Substitutions in a minibinder designed against adenylosuccinate synthetase

The target was adenylosuccinate synthetase from Pseudomonadota, possibly represented by a single domain.

Target sequence: MLHYVLGITKAYCTRVGSGPFPSELDIETEGRPGHQMSQKGREFGTVTGRKRRCGWLDLAALRRSIQINGVTGLCITKLDVLDGLDELRICTAYALGGKRVELLPMGADEVANCQPILESMPGWTASTVGMATMDALPVAARAYLERIEDLCGVPIDIVSTGPERRQTIVRRHPLA

Starting binder sequence: MVEITFEKIKDGLYLVEIKLSNGKTVTFYVYEKEFLEFLKDMQRIIDKEDDDDNTFFVVMSNKN

A model of the two together, with the target as the first chain:
């Protein structure tokens, strides 16, 4: 029968392990996007204190995950972590030997030669914290979400704009 | 990957089942009005895990 699969993901990517992360950023240099993701996102383990690797949202990986898991709608979280960045980027695919590929290769040598294909978008300076409608978002933040929606082929039904229940944009309630 | 299922018990009330990575199952009730708060709680729990999954999934089905 009819069912709904909600995929819940951050507005950017992180990784704990040492595996491939094509859109990875420097998390240590102040003033750079990766440092902001790490600090504002509080991207470290509460038990170990180990910092997570952070980087631009990898839409190629997300699109594949959507297909494999039958995702029908998205909930995007931690959008506010990106507030104040001048520029955002989205990894839309990878380049291997000058050829566009949609999946990371399995071999270590091929992975080492694989580069992210990044699409740039304007950032925004206003806060997204606590916004309750798409229209309340800065224009660039709305454009970012709409581009993710366009690229991944499923709607963004929920956007989390903070820790409180009311700090949520709901376009379609999964249980309604 | 964390799987969470919602089974409708009656209008506005759902039985929730969470399958944990250790194989155990946690079961409890959630009112529809509490769904968004539940999502916030789940995100906080997931954020504490040392896990490489960037996406987790909630599967919802209606049963008569």
């Amino acid at each position: 029968m009819l069912h709904y699969v909600l995929g819940i993901t951050k507005a950017y990517c992180t990784r704990v392990g040492s595996g491939p992360f094509p859109s990875e950023l420097d998390i240590e240099t102040e003033g750079r996007p990766g440092h902001q993701m790490s600090q504002k996102g509080r991207e470290f383990g509460t038990v170990t204190g180990r910092k997570r690797r952070c980087g631009w949202l990898d839409l190629a990986a997300l699109r594949r995950s959507i297909q494999i898991n039958g995702v029908t709608g998205l909930c995007i979280t931690k959008l506010d972590v990106l507030d104040g960045l001048d520029e955002l980027r989205i990894c839309t695919a990878y380049a291997l030997g000058g050829k566009r590929v949609e999946l990371l290769p399995m071999g270590a040598d091929e992975v080492a030669n694989c580069q992210p294909i990044l699409e740039s978008m304007p950032g925004w300076t206003a806060s997204t914290v606590g916004m309750a409608t798409m229209d309340a978002l800065p224009v660039a933040a709305r454009a970012y979400l709409e581009r993710i929606e366009d690229l991944c082929g499923v709607p963004i039904d929920i956007v989390s704009t903070g820790p409180e229940r009311r700090q949520t944009i709901v376009r379609r309630h999964p249980l309604a | 990957m964390v799987e969470i299922t919602f089974e409708k018990i009656k209008d506005g009330l759902y039985l929730v089942e969470i399958k944990l990575s250790n194989g155990k199952t946690v079961t409890f009730y959630v009112y529809e009005k509490e769904f968004l708060e539940f999502l916030k709680d789940m995100q906080r729990i997931i954020d504490k895990e040392d896990d490489d999954d960037n996406t987790f999934f909630v599967v919802m089905s209606n049963k008569n």

All structures were computed and all binding outcomes were inferred from them, with nothing measured experimentally.

Binding was evaluated for Asp51→Gln, which was predicted neither to help nor to hurt relative to the parent sequence (the best design so far, here the starting binder). In this binder loop, aspartate and glutamine alike only grazed target Val16. Removing the negative charge probably mattered little because the side chain had no close partner on the target. The substitution was not kept.

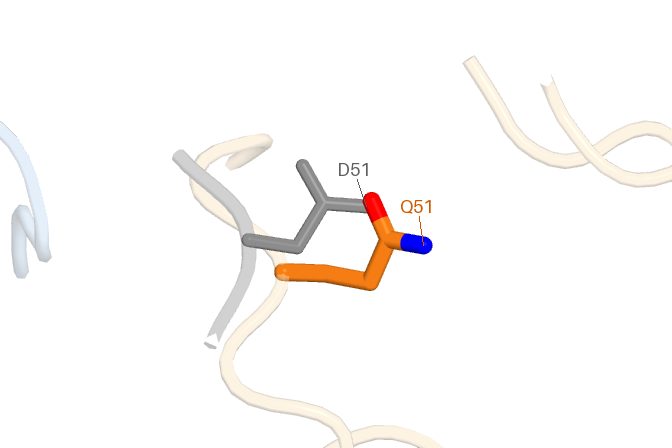
Asp51→Gln in the binder, with the old side chain in gray and the new one in orange; target residues are blue in the close-ups, but none lies near enough to be drawn here. Each close-up shows one of several predicted models, with close polar atoms joined by dashes; the text counts only contacts that most of the models share.

The binder with Phe57→Leu was expected to bind the target about as avidly as the parent sequence. Phe57, in the binder's fourth strand, lay against target Asn69 and Val71, whereas the smaller leucine retained only Asn69. The aromatic ring and its reach to Val71 thus appeared dispensable, although removing them offered no advantage, and Phe57 was retained.

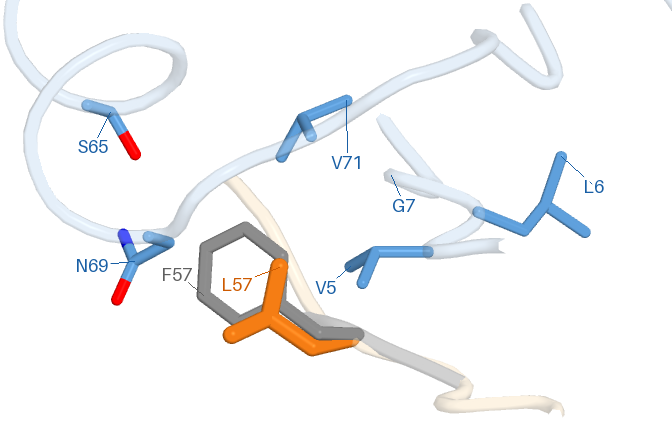
Phe57→Leu, shown with target Val5, Leu6, Gly7, Ser65, Asn69 and Val71.

For the variant combining Asp50→Glu and Phe57→Met, predicted affinity stayed level with that of the parent sequence. Loop residue 50 only skimmed target Val16, Gly45 and Thr48, whichever acid it carried. The flexible methionine preserved the packing on target Asn69 and Val71 and also reached Gly7, while binder Leu36 gained contact with target Arg165. These additions brought no net benefit, and neither substitution was adopted.

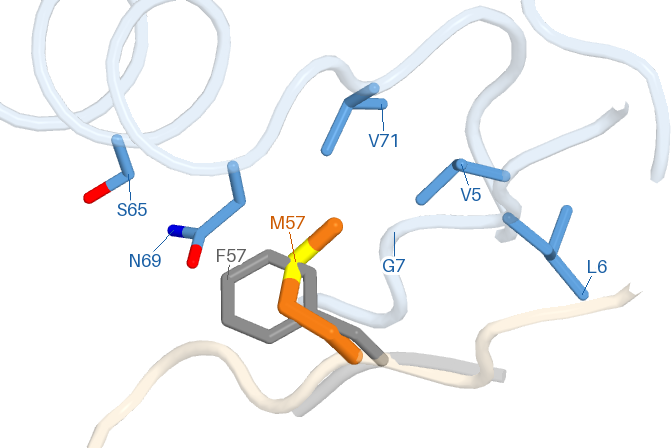
Phe57→Met, shown with target Val5, Leu6, Gly7, Ser65, Asn69 and Val71.

Against the parent sequence, Phe56→Ile was predicted to tie on binding. Phe56, in the loop leading into the fourth strand, both packed against target Ile8 and formed a backbone hydrogen bond with it. Isoleucine lost the packing but kept the hydrogen bond, suggesting that the main chain mattered more here than the ring. The parent sequence was unchanged.

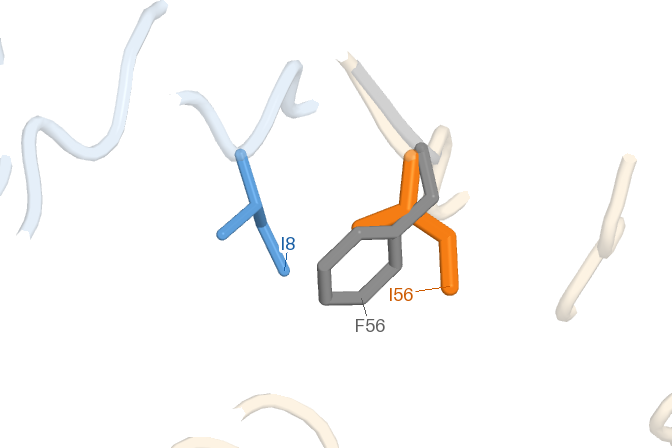
Phe56→Ile, shown with target Ile8.

As a result of Lys40→Asn, predicted affinity toward the target was lost relative to the parent sequence. From the binder's helix, Lys40 had hydrogen-bonded to target Ser160 and Thr168 and to the backbone of Gly162 and Gln167, while lying along Pro163, Glu164 and Arg165. Lysine suits such a site because its long aliphatic stem can deliver a charged hydrogen-bond donor into a cluster of oxygen atoms. The shorter, neutral asparagine was probably unable to do the same, although the variant could not be placed reliably on the target and its contacts were unknown. Lys40 was retained.

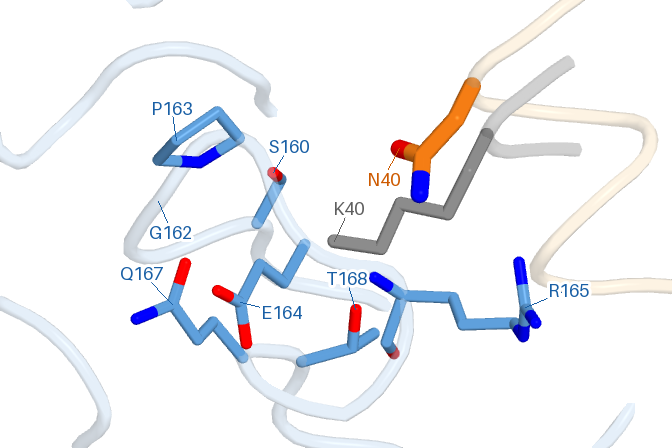
Lys40→Asn, shown with target Ser160, Gly162, Pro163, Glu164, Arg165, Gln167 and Thr168.

With Glu37→Asp and Met60→Leu together, modelled binding was essentially unaffected. Glu37, on the binder's helix, had made only marginal contact with target Arg165, whereas aspartate packed against it and formed a salt bridge. In the fourth strand, Leu60 preserved methionine's backbone hydrogen bond to target Tyr4 and its packing on Tyr4, Pro174 and Leu175, but no longer reached Leu6. The gain and the loss may have offset each other, or both may have been minor. The pair was not carried forward.

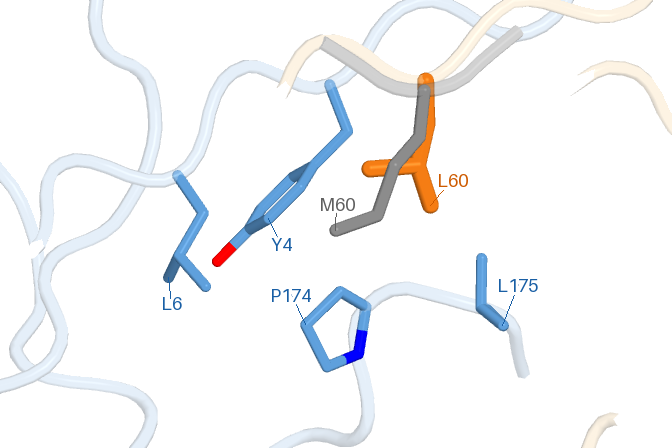
Met60→Leu, shown with target Tyr4, Leu6, Pro174 and Leu175.

Binding was evaluated for Phe57→Tyr, which was computed to be neither helpful nor harmful. Tyrosine kept the ring's packing on target Asn69 and Val71 and added hydrogen bonds to Ser65 and Asn69. Such bonds often yield little because the polar groups must first give up their bonds to water. With leucine, methionine and tyrosine all tolerated, position 57 appeared permissive in this arrangement, and phenylalanine stayed.

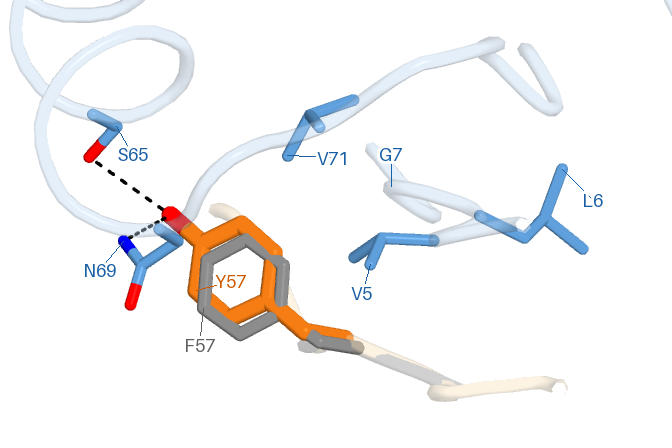
Phe57→Tyr, shown with target Val5, Leu6, Gly7, Ser65, Asn69 and Val71.

The binder with Phe56→Met was predicted to bind as avidly as the parent sequence. Methionine reproduced both the backbone hydrogen bond and the packing with target Ile8. Elsewhere, binder Glu37 gained a salt bridge to target Arg165, and binder Leu39 lost contact with target Leu6. As with isoleucine, the result was consistent with a position that relied mainly on its backbone. The substitution was not kept.

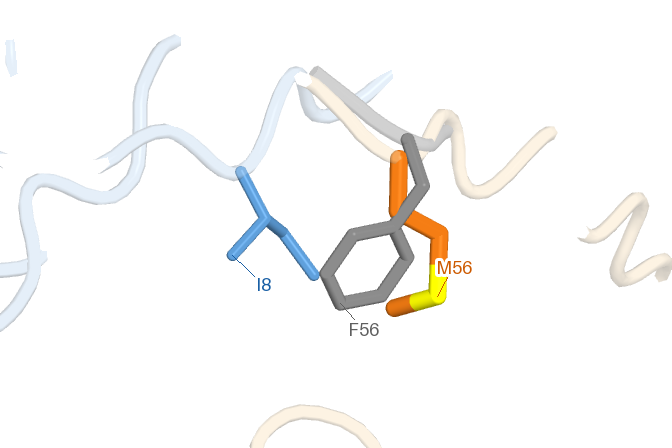
Phe56→Met, shown with target Ile8.

For the variant combining Glu37→Asp and Met60→Ile, predicted affinity rose above that of the parent sequence. Asp37 again formed a salt bridge with target Arg165. Ile60 kept the backbone hydrogen bond to target Tyr4 and the packing on Tyr4, Pro174 and Leu175, while giving up Leu6. These contacts matched those of the Asp37/Leu60 variant and so did not explain the advantage. Because the two variants differed only at position 60, isoleucine was evidently preferred to leucine alongside Asp37, perhaps because β-branched side chains favor an extended strand. Both substitutions entered the parent sequence.

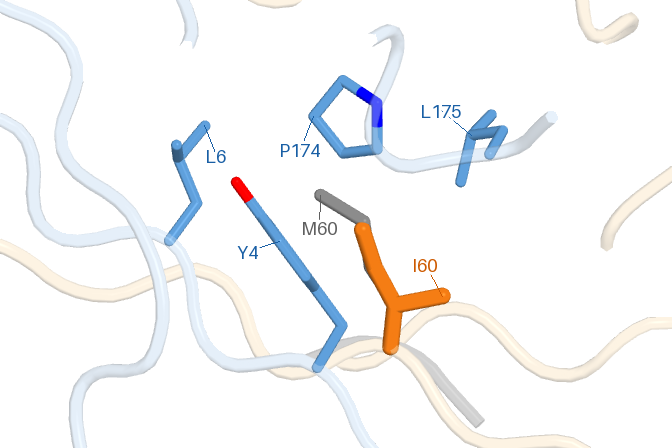
Met60→Ile, shown with target Tyr4, Leu6, Pro174 and Leu175.

Against the new parent sequence, Ser61→Val was predicted to win on binding by a large margin. Ser61, in the fourth strand, had only brushed target Leu2 and His3. Valine packed on target Tyr4 and Leu175 and took over the backbone hydrogen bond to Tyr4 previously made by residue 60, indicating that the strand had slipped by one residue along the target. A hydrophobic, strand-favoring side chain plausibly suited this nonpolar site much better than serine.

The preceding loop also rearranged. Binder Asp52 lost its hydrogen bonds to the backbone of target Val16 and Gly17, and binder Asn54 lost its bond to target Thr9, while binder Asp50 and Thr55 gained packing on target Thr48 and Thr14, respectively. The benefit may therefore have reflected the new alignment as a whole. Val61 was carried forward.

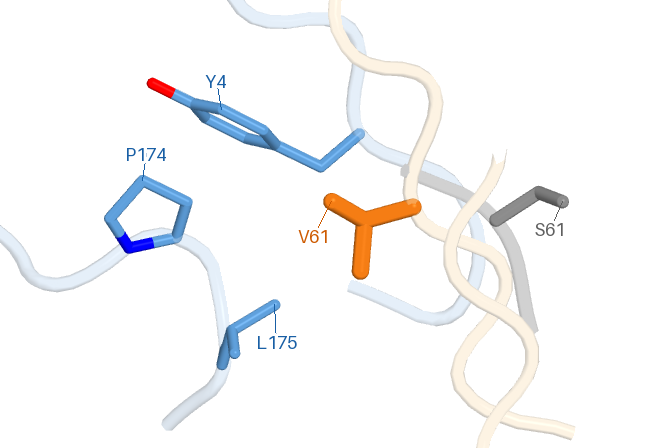
Ser61→Val, with the old binder superimposed on the new pose and target Tyr4, Pro174 and Leu175 shown.

As a result of Leu39→Gln and Asp41→Ser, some predicted affinity was lost. On the binder's helix, Leu39 had packed against target Leu6, whereas glutamine lay against Cys75 instead. Residue 41 had no persistent target contact in either form. Binder Val58 and Val59 also lost their packing on target Val5 and Ile8, respectively, although binder Glu32 gained contact with target Ala176. Placing a polar amide on a hydrophobic surface was the likelier cause, but the substitutions were not tested separately. Both were discarded.

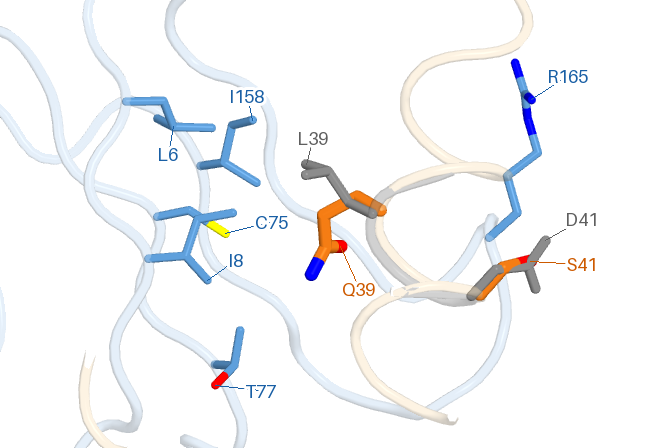
Leu39→Gln and Asp41→Ser, shown with target Leu6, Ile8, Cys75, Thr77, Ile158 and Arg165.

In the case of Glu49→Gly, computed binding was essentially unaffected. This loop residue hydrogen-bonded to target Arg52 through its own backbone, an interaction that glycine preserved without a side chain. Binder Phe56 lost packing on target Thr9 and Val71 at no evident net cost. The parent sequence kept Glu49.

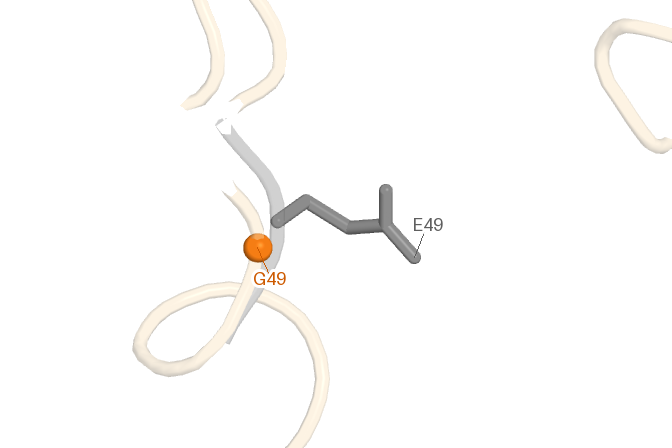
Glu49→Gly, with no target residue near enough to be drawn.

Binding was evaluated for Phe35→Ile together with Lys63→Val, which was predicted to hurt it severely. Phe35, on the binder's helix, had rested against target Leu6, His173, Pro174 and Leu175. Lys63, just beyond the fourth strand, had paired with the backbone of target Leu2, packed on Leu2 and Leu175, and hydrogen-bonded to the backbone of Pro174 and Ala176. Isoleucine lacks the broad face of a ring, and valine lacks lysine's reach and amino group, so both probably weakened the hold on the target's C-terminal segment. The model gave no trustworthy placement for this variant, and the loss could not be divided between the substitutions. Neither was kept.

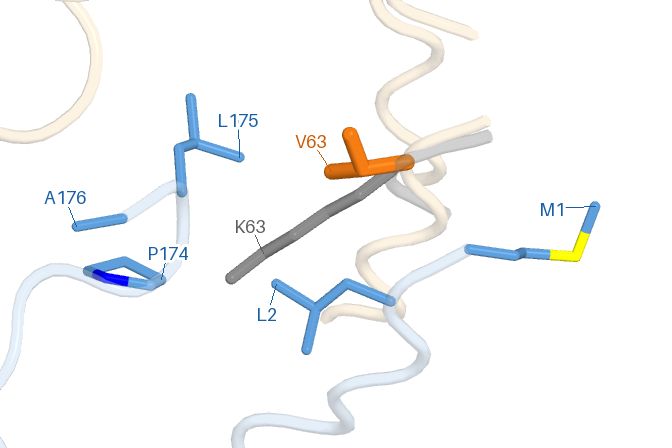
Lys63→Val, shown with target Met1, Leu2, Pro174, Leu175 and Ala176.

The binder with Asp37→Glu and Arg44→His was expected to bind about as avidly as the parent sequence. Glutamate maintained the packing and salt bridge with target Arg165, suggesting that either acid could serve at this stage. Arg44, also on the helix, had only grazed target Pro163, and histidine made no lasting contact. Binder Phe35 lost its contact with target Leu6 without an apparent net penalty. Asp37 and Arg44 were retained.

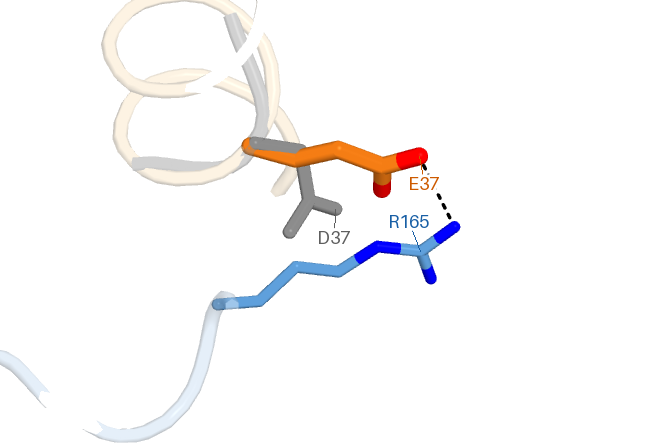
Asp37→Glu, shown with target Arg165.

For the variant combining Asp41→Glu and Val59→Leu, predicted affinity stayed level. Residue 41 again had no persistent contact with the target. In the shifted strand, Val59 formed a backbone hydrogen bond with target Leu6 and packed on Ile8; leucine kept both and added packing on Leu6. However, binder Phe35 and Leu39 both lost contact with Leu6, so the larger side chain may simply have displaced its neighbors. Binder Lys48 gained a backbone hydrogen bond to target Thr46, and binder Phe56 lost contact with target Thr9. The pair was not adopted.

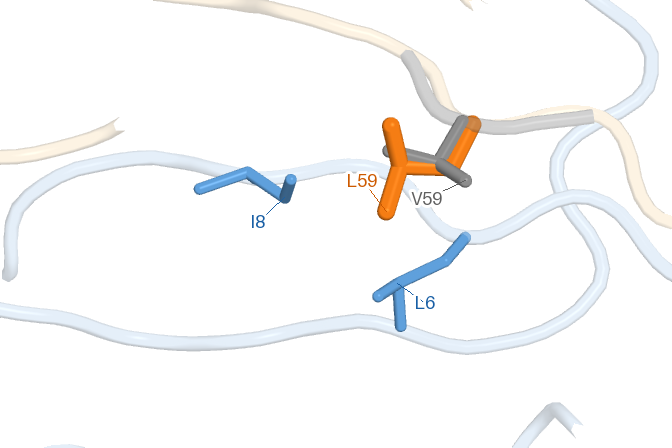
Val59→Leu, shown with target Leu6 and Ile8.

Against the parent sequence, Phe35→Trp was predicted to lose on binding by a large margin. Tryptophan kept the packing on target Leu6, His173, Pro174 and Leu175, and added both contact with Ile158 and a hydrogen bond to His173. Elsewhere, binder Leu39, Thr55 and Val58 lost their packing on target Leu6, Thr14 and Val5, respectively. The bulkier ring may have wedged the helix and strand out of their preferred positions, so that a richer set of local contacts came with a poorer overall fit. Phe35 was retained.

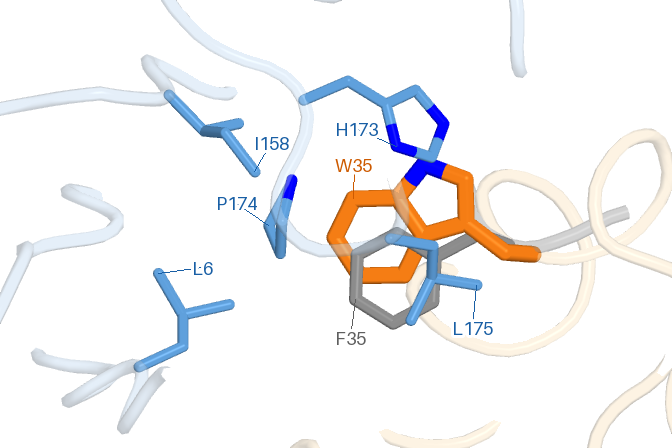
Phe35→Trp, shown with target Leu6, Ile158, His173, Pro174 and Leu175.

As a result of Leu20→Phe and Val59→Ile, predicted affinity toward the target was gained. Residue 20, in the binder's second strand, made no sustained target contact before or after, so any effect there was presumably through the binder's own fold. Ile59 kept the backbone hydrogen bond to target Leu6 and packed on both Leu6 and Ile8. Binder Leu39 moved from target Leu6 to Ile8 and Ile158, while binder Phe56 lost contact with target Thr9 and Val71. Leucine at position 59 had made the same contacts as isoleucine in a variant that only tied, which hinted at a benefit from added bulk with β-branching preserved. A contribution from Phe20 could not be excluded, and both substitutions were kept.

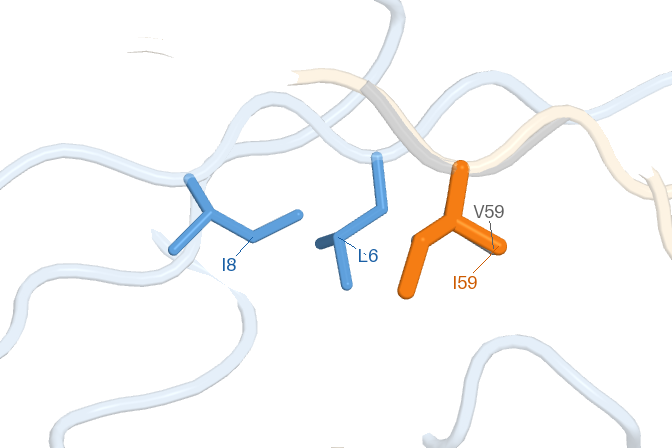
Val59→Ile, shown with target Leu6 and Ile8.

This variant was the best design overall, carrying Leu20→Phe, Glu37→Asp, Val59→Ile, Met60→Ile and Ser61→Val. It was predicted to bind far better than the starting binder, and its interface was modelled with confidence.

Final binder sequence: MVEITFEKIKDGLYLVEIKFSNGKTVTFYVYEKEFLDFLKDMQRIIDKEDDDDNTFFVIIVNKN

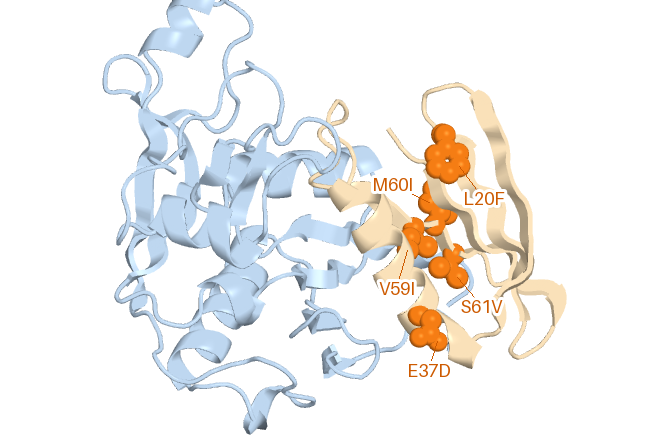
The final complex, with the target in pale blue, the binder in pale orange and the side chains that differ from the starting binder as orange spheres.

Taken together, the predictions favored a binder that laid a strand alongside the target's N-terminal strand, with the backbones of binder residues 57, 59, 61 and 63 paired to target Ile8, Leu6, Tyr4 and Leu2, respectively. Hydrophobic, β-branched side chains were favored at binder positions 59 to 61, most clearly valine at 61 against target Tyr4 and Leu175. On the binder's helix, the preferred residues were phenylalanine at 35 against target Leu6 and His173 to Leu175, a nonpolar leucine at 39, and lysine at 40 reaching the oxygen atoms between target Ser160 and Thr168. An acid at binder position 37 complemented target Arg165, and binder Lys63 tied down the target's C-terminus, although neither was shown to matter on its own.

The predictions argued against replacing Lys40 with a short, neutral residue or enlarging Phe35 to tryptophan. They also disfavored the paired changes that made position 39 polar or that replaced both Phe35 and Lys63. Little was gained by varying binder positions 49 to 51, or 56 and 57 before the strand shifted, and additional hydrogen bonds or packing did not by themselves signal stronger predicted binding.